Scientist: The target is an LLM class flavin-dependent oxidoreductase from the Terrabacteria group, possibly just one domain of it.

Target sequence: MNSEHMILGVALTNSFGAHPAAWRLPHVNPEAYTDIDVTVEHARTAERGGLQFVFIADRLFLHGDLAVSNPLFNMDPIVTLSAVAQATERIGLAGTASTSFFEPYLLARQLKTLDVISNGRVGWNAVPSFEPDAFANFGKEPPAREKKYERLHEVMQVVQALWGSWGYEAGKPDQQEGTPIRHM

Starting binder, 67 residues: DEDEQYFVWLRPMFPEGSEIAFLDEDGDPIFLRVVEDENGNPIAVQIDADEVEDEAARRLAEEALSN

The two are predicted to dock like this:
Amino acid sequence: MNSEHMILGVALTNSFGAHPAAWRLPHVNPEAYTDIDVTVEHARTAERGGLQFVFIADRLFLHGDLAVSNPLFNMDPIVTLSAVAQATERIGLAGTASTSFFEPYLLARQLKTLDVISNGRVGWNAVPSFEPDAFANFGKEPPAREKKYERLHEVMQVVQALWGSWGYEAGKPDQQEGTPIRHM
Amino acid sequence: DEDEQYFVWLRPMFPEGSEIAFLDEDGDPIFLRVVEDENGNPIAVQIDADEVEDEAARRLAEEALSN
Repeated sequence: MNSEHMILGVALTNSFGAHPAAWRLPHVNPEAYTDIDVTVEHARTAERGGLQFVFIADRLFLHGDLAVSNPLFNMDPIVTLSAVAQATERIGLAGTASTSFFEPYLLARQLKTLDVISNGRVGWNAVPSFEPDAFANFGKEPPAREKKYERLHEVMQVVQALWGSWGYEAGKPDQQEGTPIRHM
Repeated sequence: DEDEQYFVWLRPMFPEGSEIAFLDEDGDPIFLRVVEDENGNPIAVQIDADEVEDEAARRLAEEALSN
């Protein structure tokens, strides 16, 4: 694939698509949703194909009739990417984590941990979450759109500031003579 | 009901001005551009397909991602 100046990625799908009953289709493997080997093989295929990153979306809710919708929980993108990190060498790993439901420090630490595990390949897909069912799972009413985006931008700033203070070399001190760790 | 999404790389993997294409879970192409936020941090923001500056690269990326 040659987009000359375009960076290429792909979503890793461990779901059956957006339709809640898709897992019931005859040609779909219903166990693939939770089969980490399927996810890992997709990521390895993307890496062999020369893609620069994979990403995992997140849904923080299950809803609806089990006869119609996915009967399993939604796997956590960051935890899932730690398994992918061990099975891949160079491809970027972007995980979705909602700014509405994560405490900024804990989120920053979780993503930094994945960065350490992956030897520097982590990206974060920051979303404010829209679905009322997701807010209900956290015992919350959905806030106004403006408030969700205010929090999103605030959390992004805090997380990036924490990353900068912890250092991008995975906490290794700069051993060069007299030079402090670069702005860490 | 469209949620905006922002990609932030813990280590700056892609320089400012980079254009990114990927397929979402439904197989639809999504396009991003790396810009600098007000604090100097690179972030990737979603852009429309007709905002991609290199239209030939966009078409090649769409063809390559569709197989």

Where is the site?

Colleague: It spans the target strands around I7 to A11 and V122 to A126, with neighboring helices and loops. Two binder strands pair with those strands through backbone hydrogen bonds. All structures and binding changes here come from a computational model, and none is measured.

Scientist: What do the binder substitutions D3A and E25R do?

Colleague: Predicted affinity is about the same. A3 trades contact with target F130 for a backbone hydrogen bond to target Y149. R25 replaces a salt bridge to target R59 with a nearby like charge, so that bridge seems dispensable. The starting design remains the current lead.

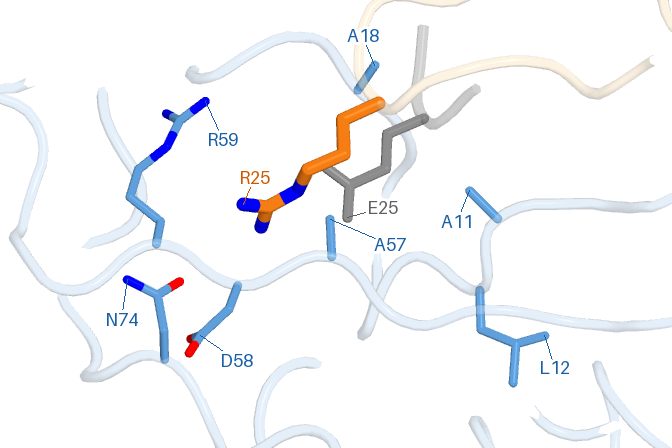
E25R near target A57 and R59, with the old side chain gray, the new one orange and target residues blue. In every panel, a dashed line is a polar contact in that particular model; some don't hold up in repeat predictions, and the text doesn't count them.

Scientist: And F7D with R58F?

Colleague: They are predicted to weaken binding, and both are dropped. F7 rests against target F55, A94 and N125, whereas D7 lies by target I181 and R182 in a shifted pose. A charged group probably suits the ring's largely nonpolar spot poorly. Position 58 only grazes target M6 either way.

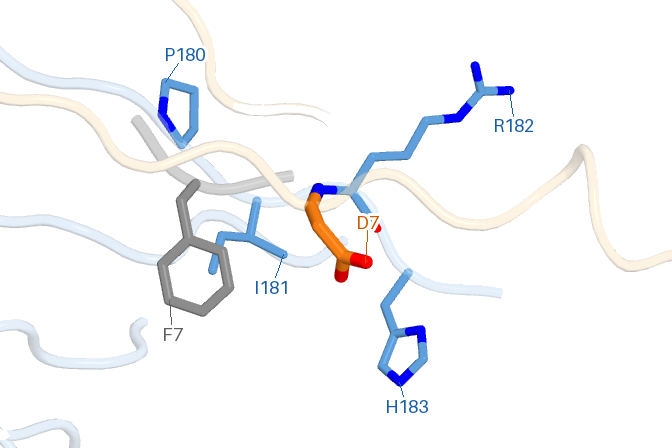
F7D near target I181 and R182, with the old binder laid onto the new pose.

Scientist: How about R11K and I20V?

Colleague: This design is less likely to bind, by the model, so the lead stands. Lysine keeps the charge but loses arginine's salt bridge to target D115 and hydrogen bond to the target Y168 backbone. Arginine's broader head may matter, although the smaller V20, still touching target I7 and F53, could contribute.

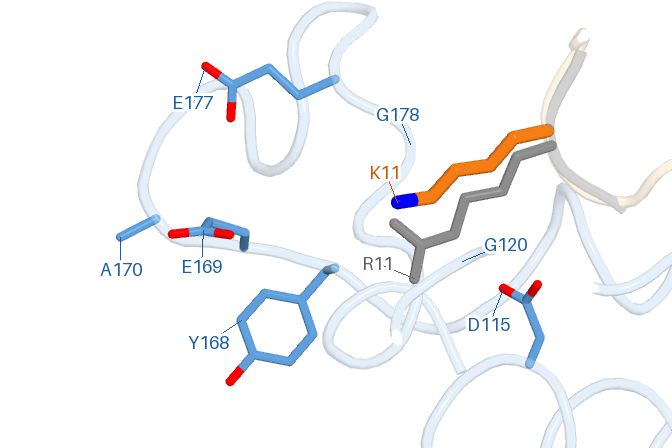
R11K with target D115, G120 and Y168.

Scientist: What about L10P and A21V?

Colleague: Predicted binding hardly changes, and neither is kept. Proline has no backbone NH, and the hydrogen bond to target V122 goes, but its ring touches target D115, V122 and W163. V21 loses contact with target M6 while still pairing with target I7 and G9.

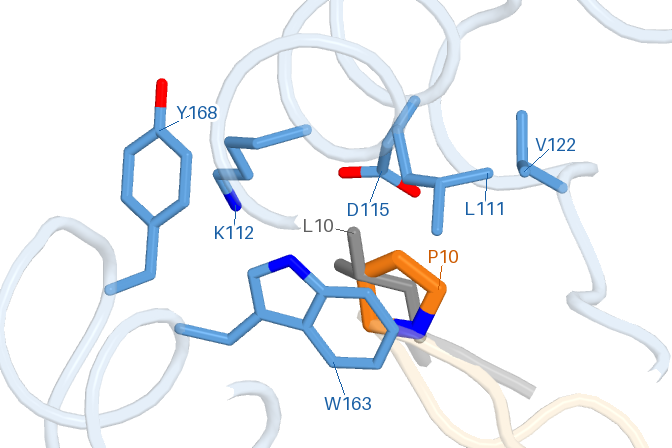
L10P with target D115, V122 and W163.

Scientist: And L10S with F22P?

Colleague: Predicted affinity is far lower, and both are discarded. The model cannot place this binder reliably, so any reason is inference. Serine removes nonpolar bulk beside target W163, while proline could distort the binder strand where F22 meets target F53 and F55.

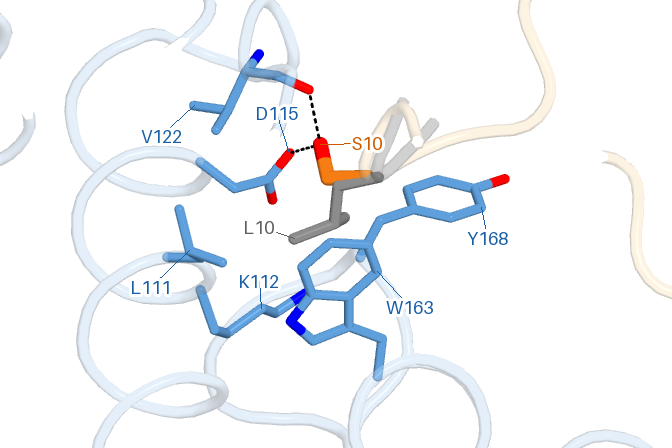
L10S with target K112, D115, V122 and W163.

Scientist: What happens with V8E and E25Q?

Colleague: Binding is predicted to weaken, leaving the lead unchanged. E8 keeps the backbone bond to target W124 and hydrogen-bonds to target Q160, but loses valine's packing against target W124 and W163. Q25 loses the bridge to target R59. Since the E25R design tolerated that loss, a charge beside the tryptophans is the likelier problem.

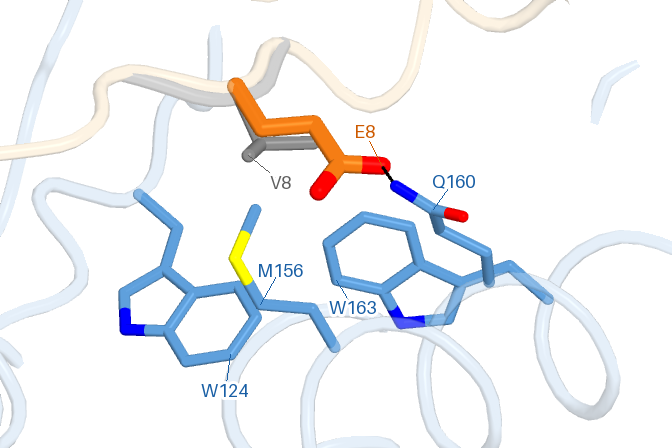
V8E with target W124, M156, Q160 and W163.

Scientist: How do F22L and D54N fare?

Colleague: Predicted affinity is higher, and this design becomes the current lead. L22 retains the ring's contacts with target G9, F53 and F55 and adds target V10, while binder L23 gains a backbone bond to target G9. Leucine may let the strands settle closer. N54 also makes a new hydrogen bond to the target S3 backbone, so either substitution could be responsible.

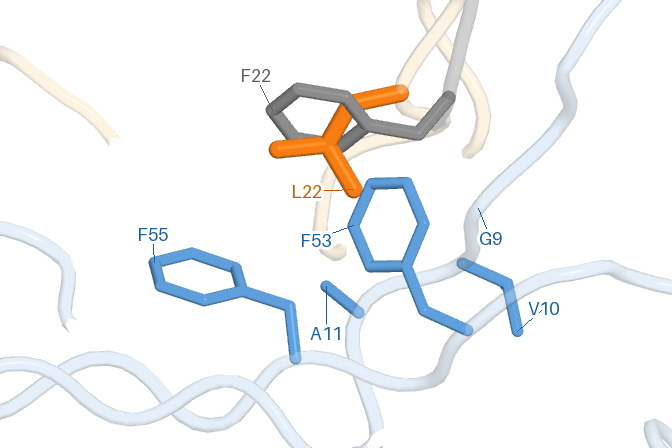
F22L with target G9, V10, F53 and F55.

Scientist: What of F7Y, W9R and L22P?

Colleague: By the model, this design is much less likely to bind, and it is set aside. No dependable pose emerges. Proline at 22 is again a suspect, but so are the added hydroxyl near target F55 and the charge replacing a tryptophan beside target F53.

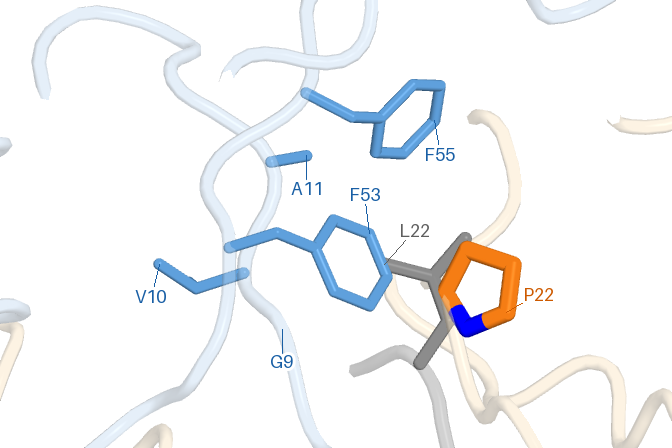
L22P with target G9, V10, F53 and F55.

Scientist: And L23V with N39Y?

Colleague: Predicted affinity stays level, so neither carries forward. V23 loses contact with target V10 but preserves the backbone bonds to target G9 and A11. Y39 lies against target Q157 and hydrogen-bonds to it, with no evident net benefit.

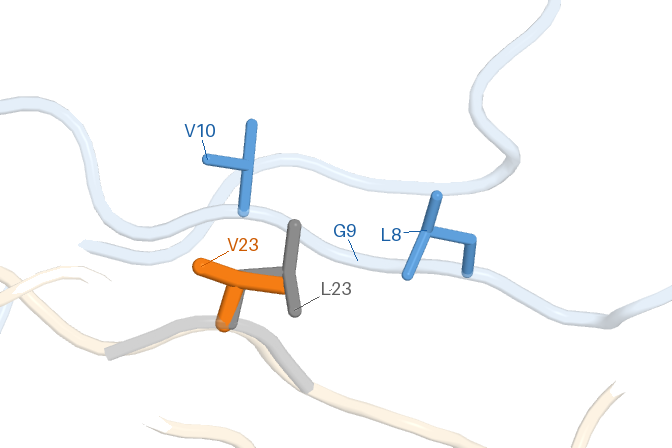
L23V with target L8, G9 and V10.

Scientist: What about L23F, E25Q and D26S?

Colleague: The design is about as likely to bind, by the model, and the lead holds. F23 also keeps the strand pairing without touching target V10, which suggests the backbone matters most there. Q25 swaps contact with target T13 for a hydrogen bond to the target G17 backbone, and S26 gives up a faint touch on target A18.

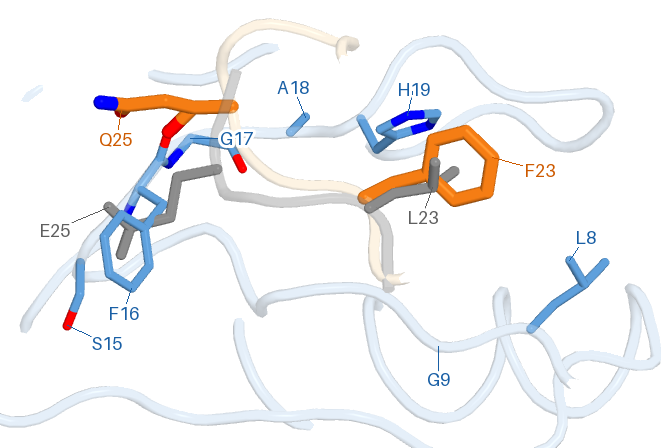
E25Q and L23F with target G9, G17 and A18.

Scientist: How does R11A with E53Q do?

Colleague: Predicted affinity falls, and both are dropped. Alanine only brushes target G120, losing the salt bridge to target D115 and contact with target Y168. Position 53 has little contact to lose. Together with the R11K design, this points to a preference for arginine.

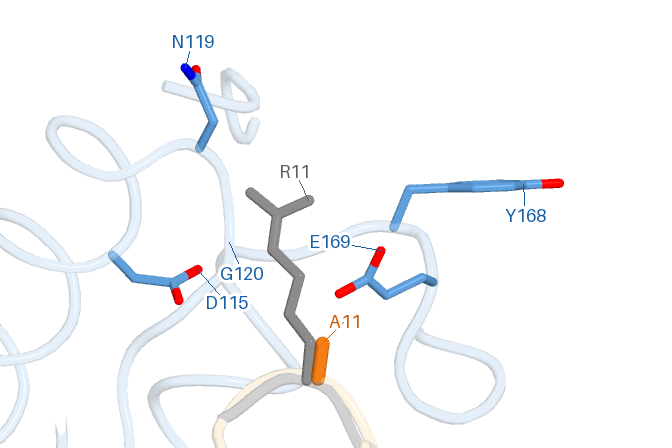
R11A with target D115, G120 and Y168.

Scientist: And F7Q, P12K and N41D?

Colleague: They are predicted to weaken binding sharply, so none is retained. Q7 leaves target F55 and A94, making only glancing contacts, and binder Q5 and Y6 lose hydrogen bonds to target N125. D41 loosens from target Q160, and K12 finds no lasting partner. Losing the ring plausibly unsettles the strand, though the substitutions are not separated.

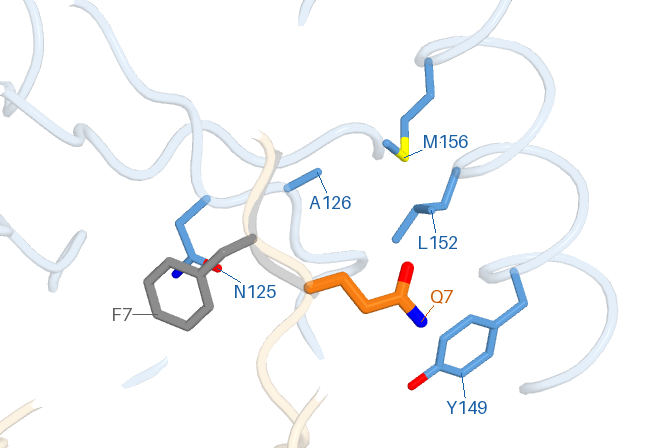
F7Q near target N125, A126 and Y149, with the old binder laid onto the new pose.

Scientist: What comes of L10P, E16I and D50E?

Colleague: This design is more likely to bind, by the model, and becomes the current lead. P10 again touches target D115, V122 and W163 without leucine's backbone bond. Neither I16 nor E50 holds a contact with the target. The contacts don't explain the gain, and the earlier L10P design was neutral, so proline cannot simply take the credit.

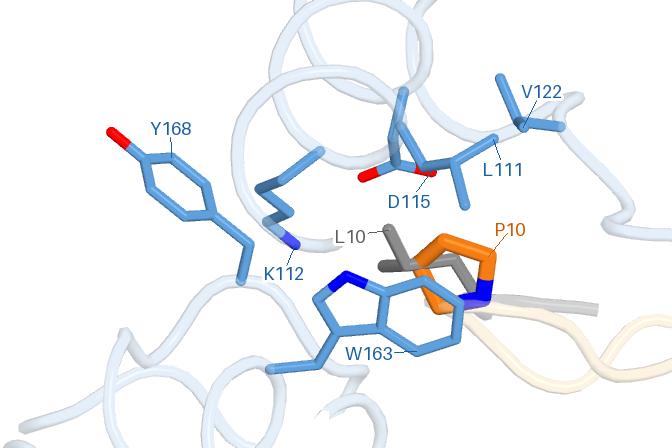
L10P with target D115, V122 and W163.

Scientist: What about E2G and P29I?

Colleague: They are predicted to strengthen binding, and both join the current lead. Where E2 has no stable partner, G2 makes a backbone hydrogen bond to target R145, perhaps helped by glycine's flexibility. Position 29 stays off the interface, though isoleucine may suit its binder strand better than proline. Binder E19 also regains a backbone bond to target I7. Neither substitution is isolated.

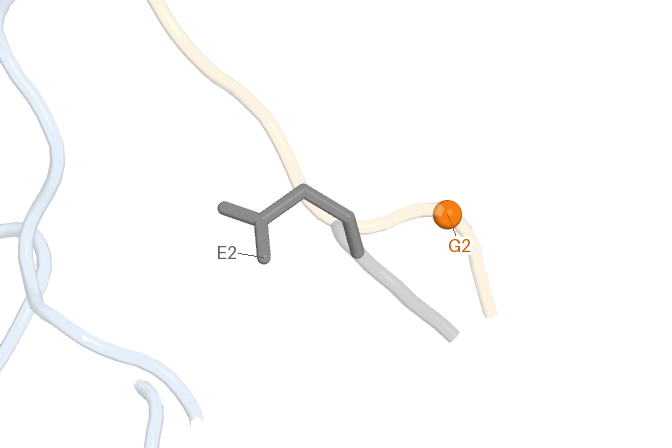
E2G, with the old binder laid onto the new pose and no target residue close enough to draw.

Scientist: And D3E with E19D?

Colleague: Predicted affinity is essentially unchanged, and neither is adopted. Both keep their negative charge. E3 still touches target F130, and D19 still pairs with target I7 through its backbone, so side-chain length seems to matter little.

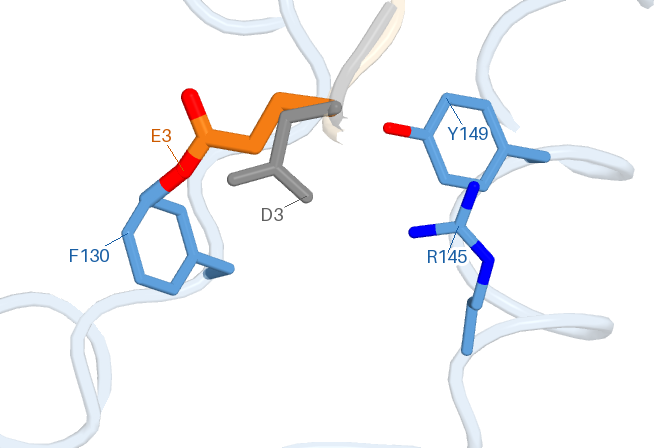
D3E with target F130, R145 and Y149.

Scientist: How about Y6K, W9M and L23T?

Colleague: Predicted affinity drops steeply, so the lead stays. K6 keeps its backbone bond to target A126 but loses the one to target N125, along with the ring's contacts with target L152 and H153. M9 only skims target G123. T23 stays paired but loses target V10 and W23. Pairing alone appears insufficient when this much packing goes.

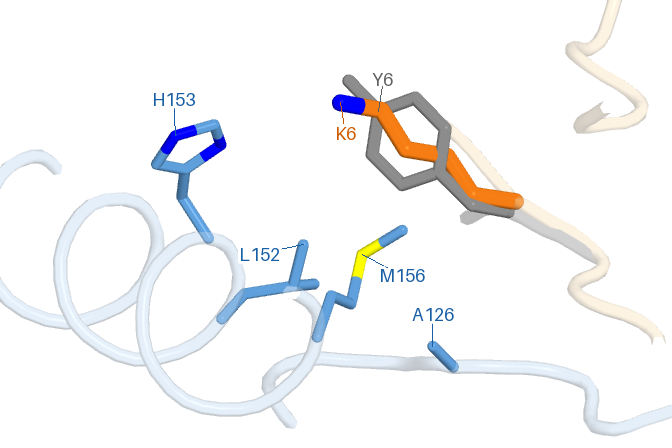
Y6K with target A126, L152, H153 and M156.

Scientist: And L23Y with F31L?

Colleague: Binding is predicted to be weaker, and neither is kept. Y23 retains its pairing and target V10 but loses target W23. L31 still meets target M6, although binder V52 no longer does. Since a design with phenylalanine at 23 was tolerated, the hydroxyl or thinner packing around target M6 may be responsible.

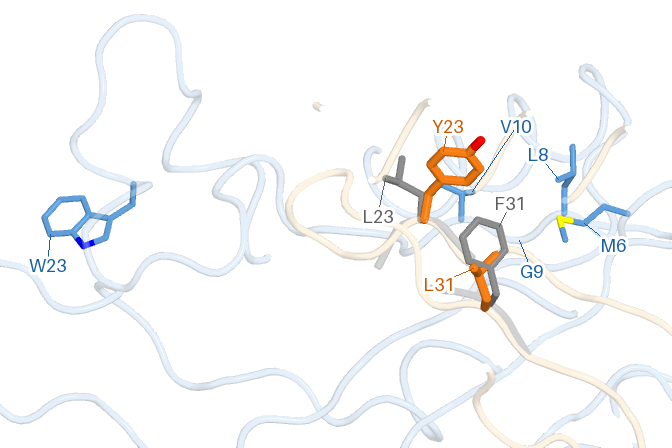
L23Y and F31L with target M6, V10 and W23.

Scientist: Which design is best overall?

Colleague: The one carrying E2G, L10P, E16I, F22L, P29I, D50E and D54N. Its modelled interface is confident, and its predicted affinity is far higher than the starting design's.

Final sequence: DGDEQYFVWPRPMFPIGSEIALLDEDGDIIFLRVVEDENGNPIAVQIDAEEVENEAARRLAEEALSN

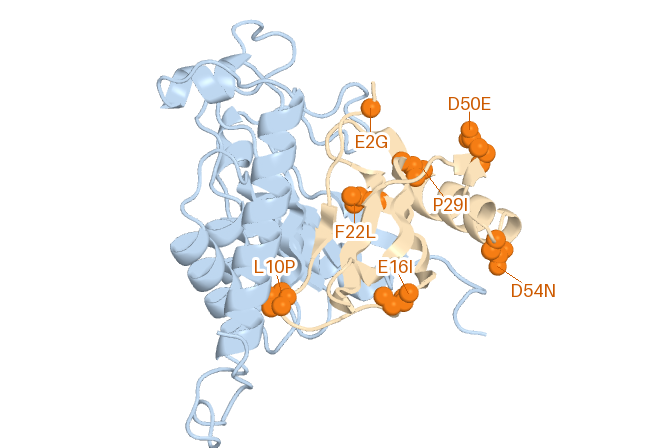
The final complex, with the target pale blue, the binder pale orange and side chains that differ from the start as orange spheres.

Scientist: So what does this target want from a binder?

Colleague: The predictions favor two paired strands, with binder Y6 and V8 bonded to the backbone of target A126 and W124, and binder E19, A21 and L23 to that of target I7, G9 and A11.

On the first strand, they favor an aromatic at 6 against target L152, H153 and M156, phenylalanine at 7 by target F55, and a nonpolar residue at 8 by target W124 and W163. Position 10 accepts leucine or proline, and 11 prefers arginine facing target D115. On the second, they favor leucine at 22 against target F53 and F55, while 23 accepts several nonpolar side chains. Positions 3 and 25 look permissive.

They disfavor charged or polar replacements at 6 through 9, proline at 22 and loss of the arginine at 11. Because every design changes several residues at once, these preferences remain inferences.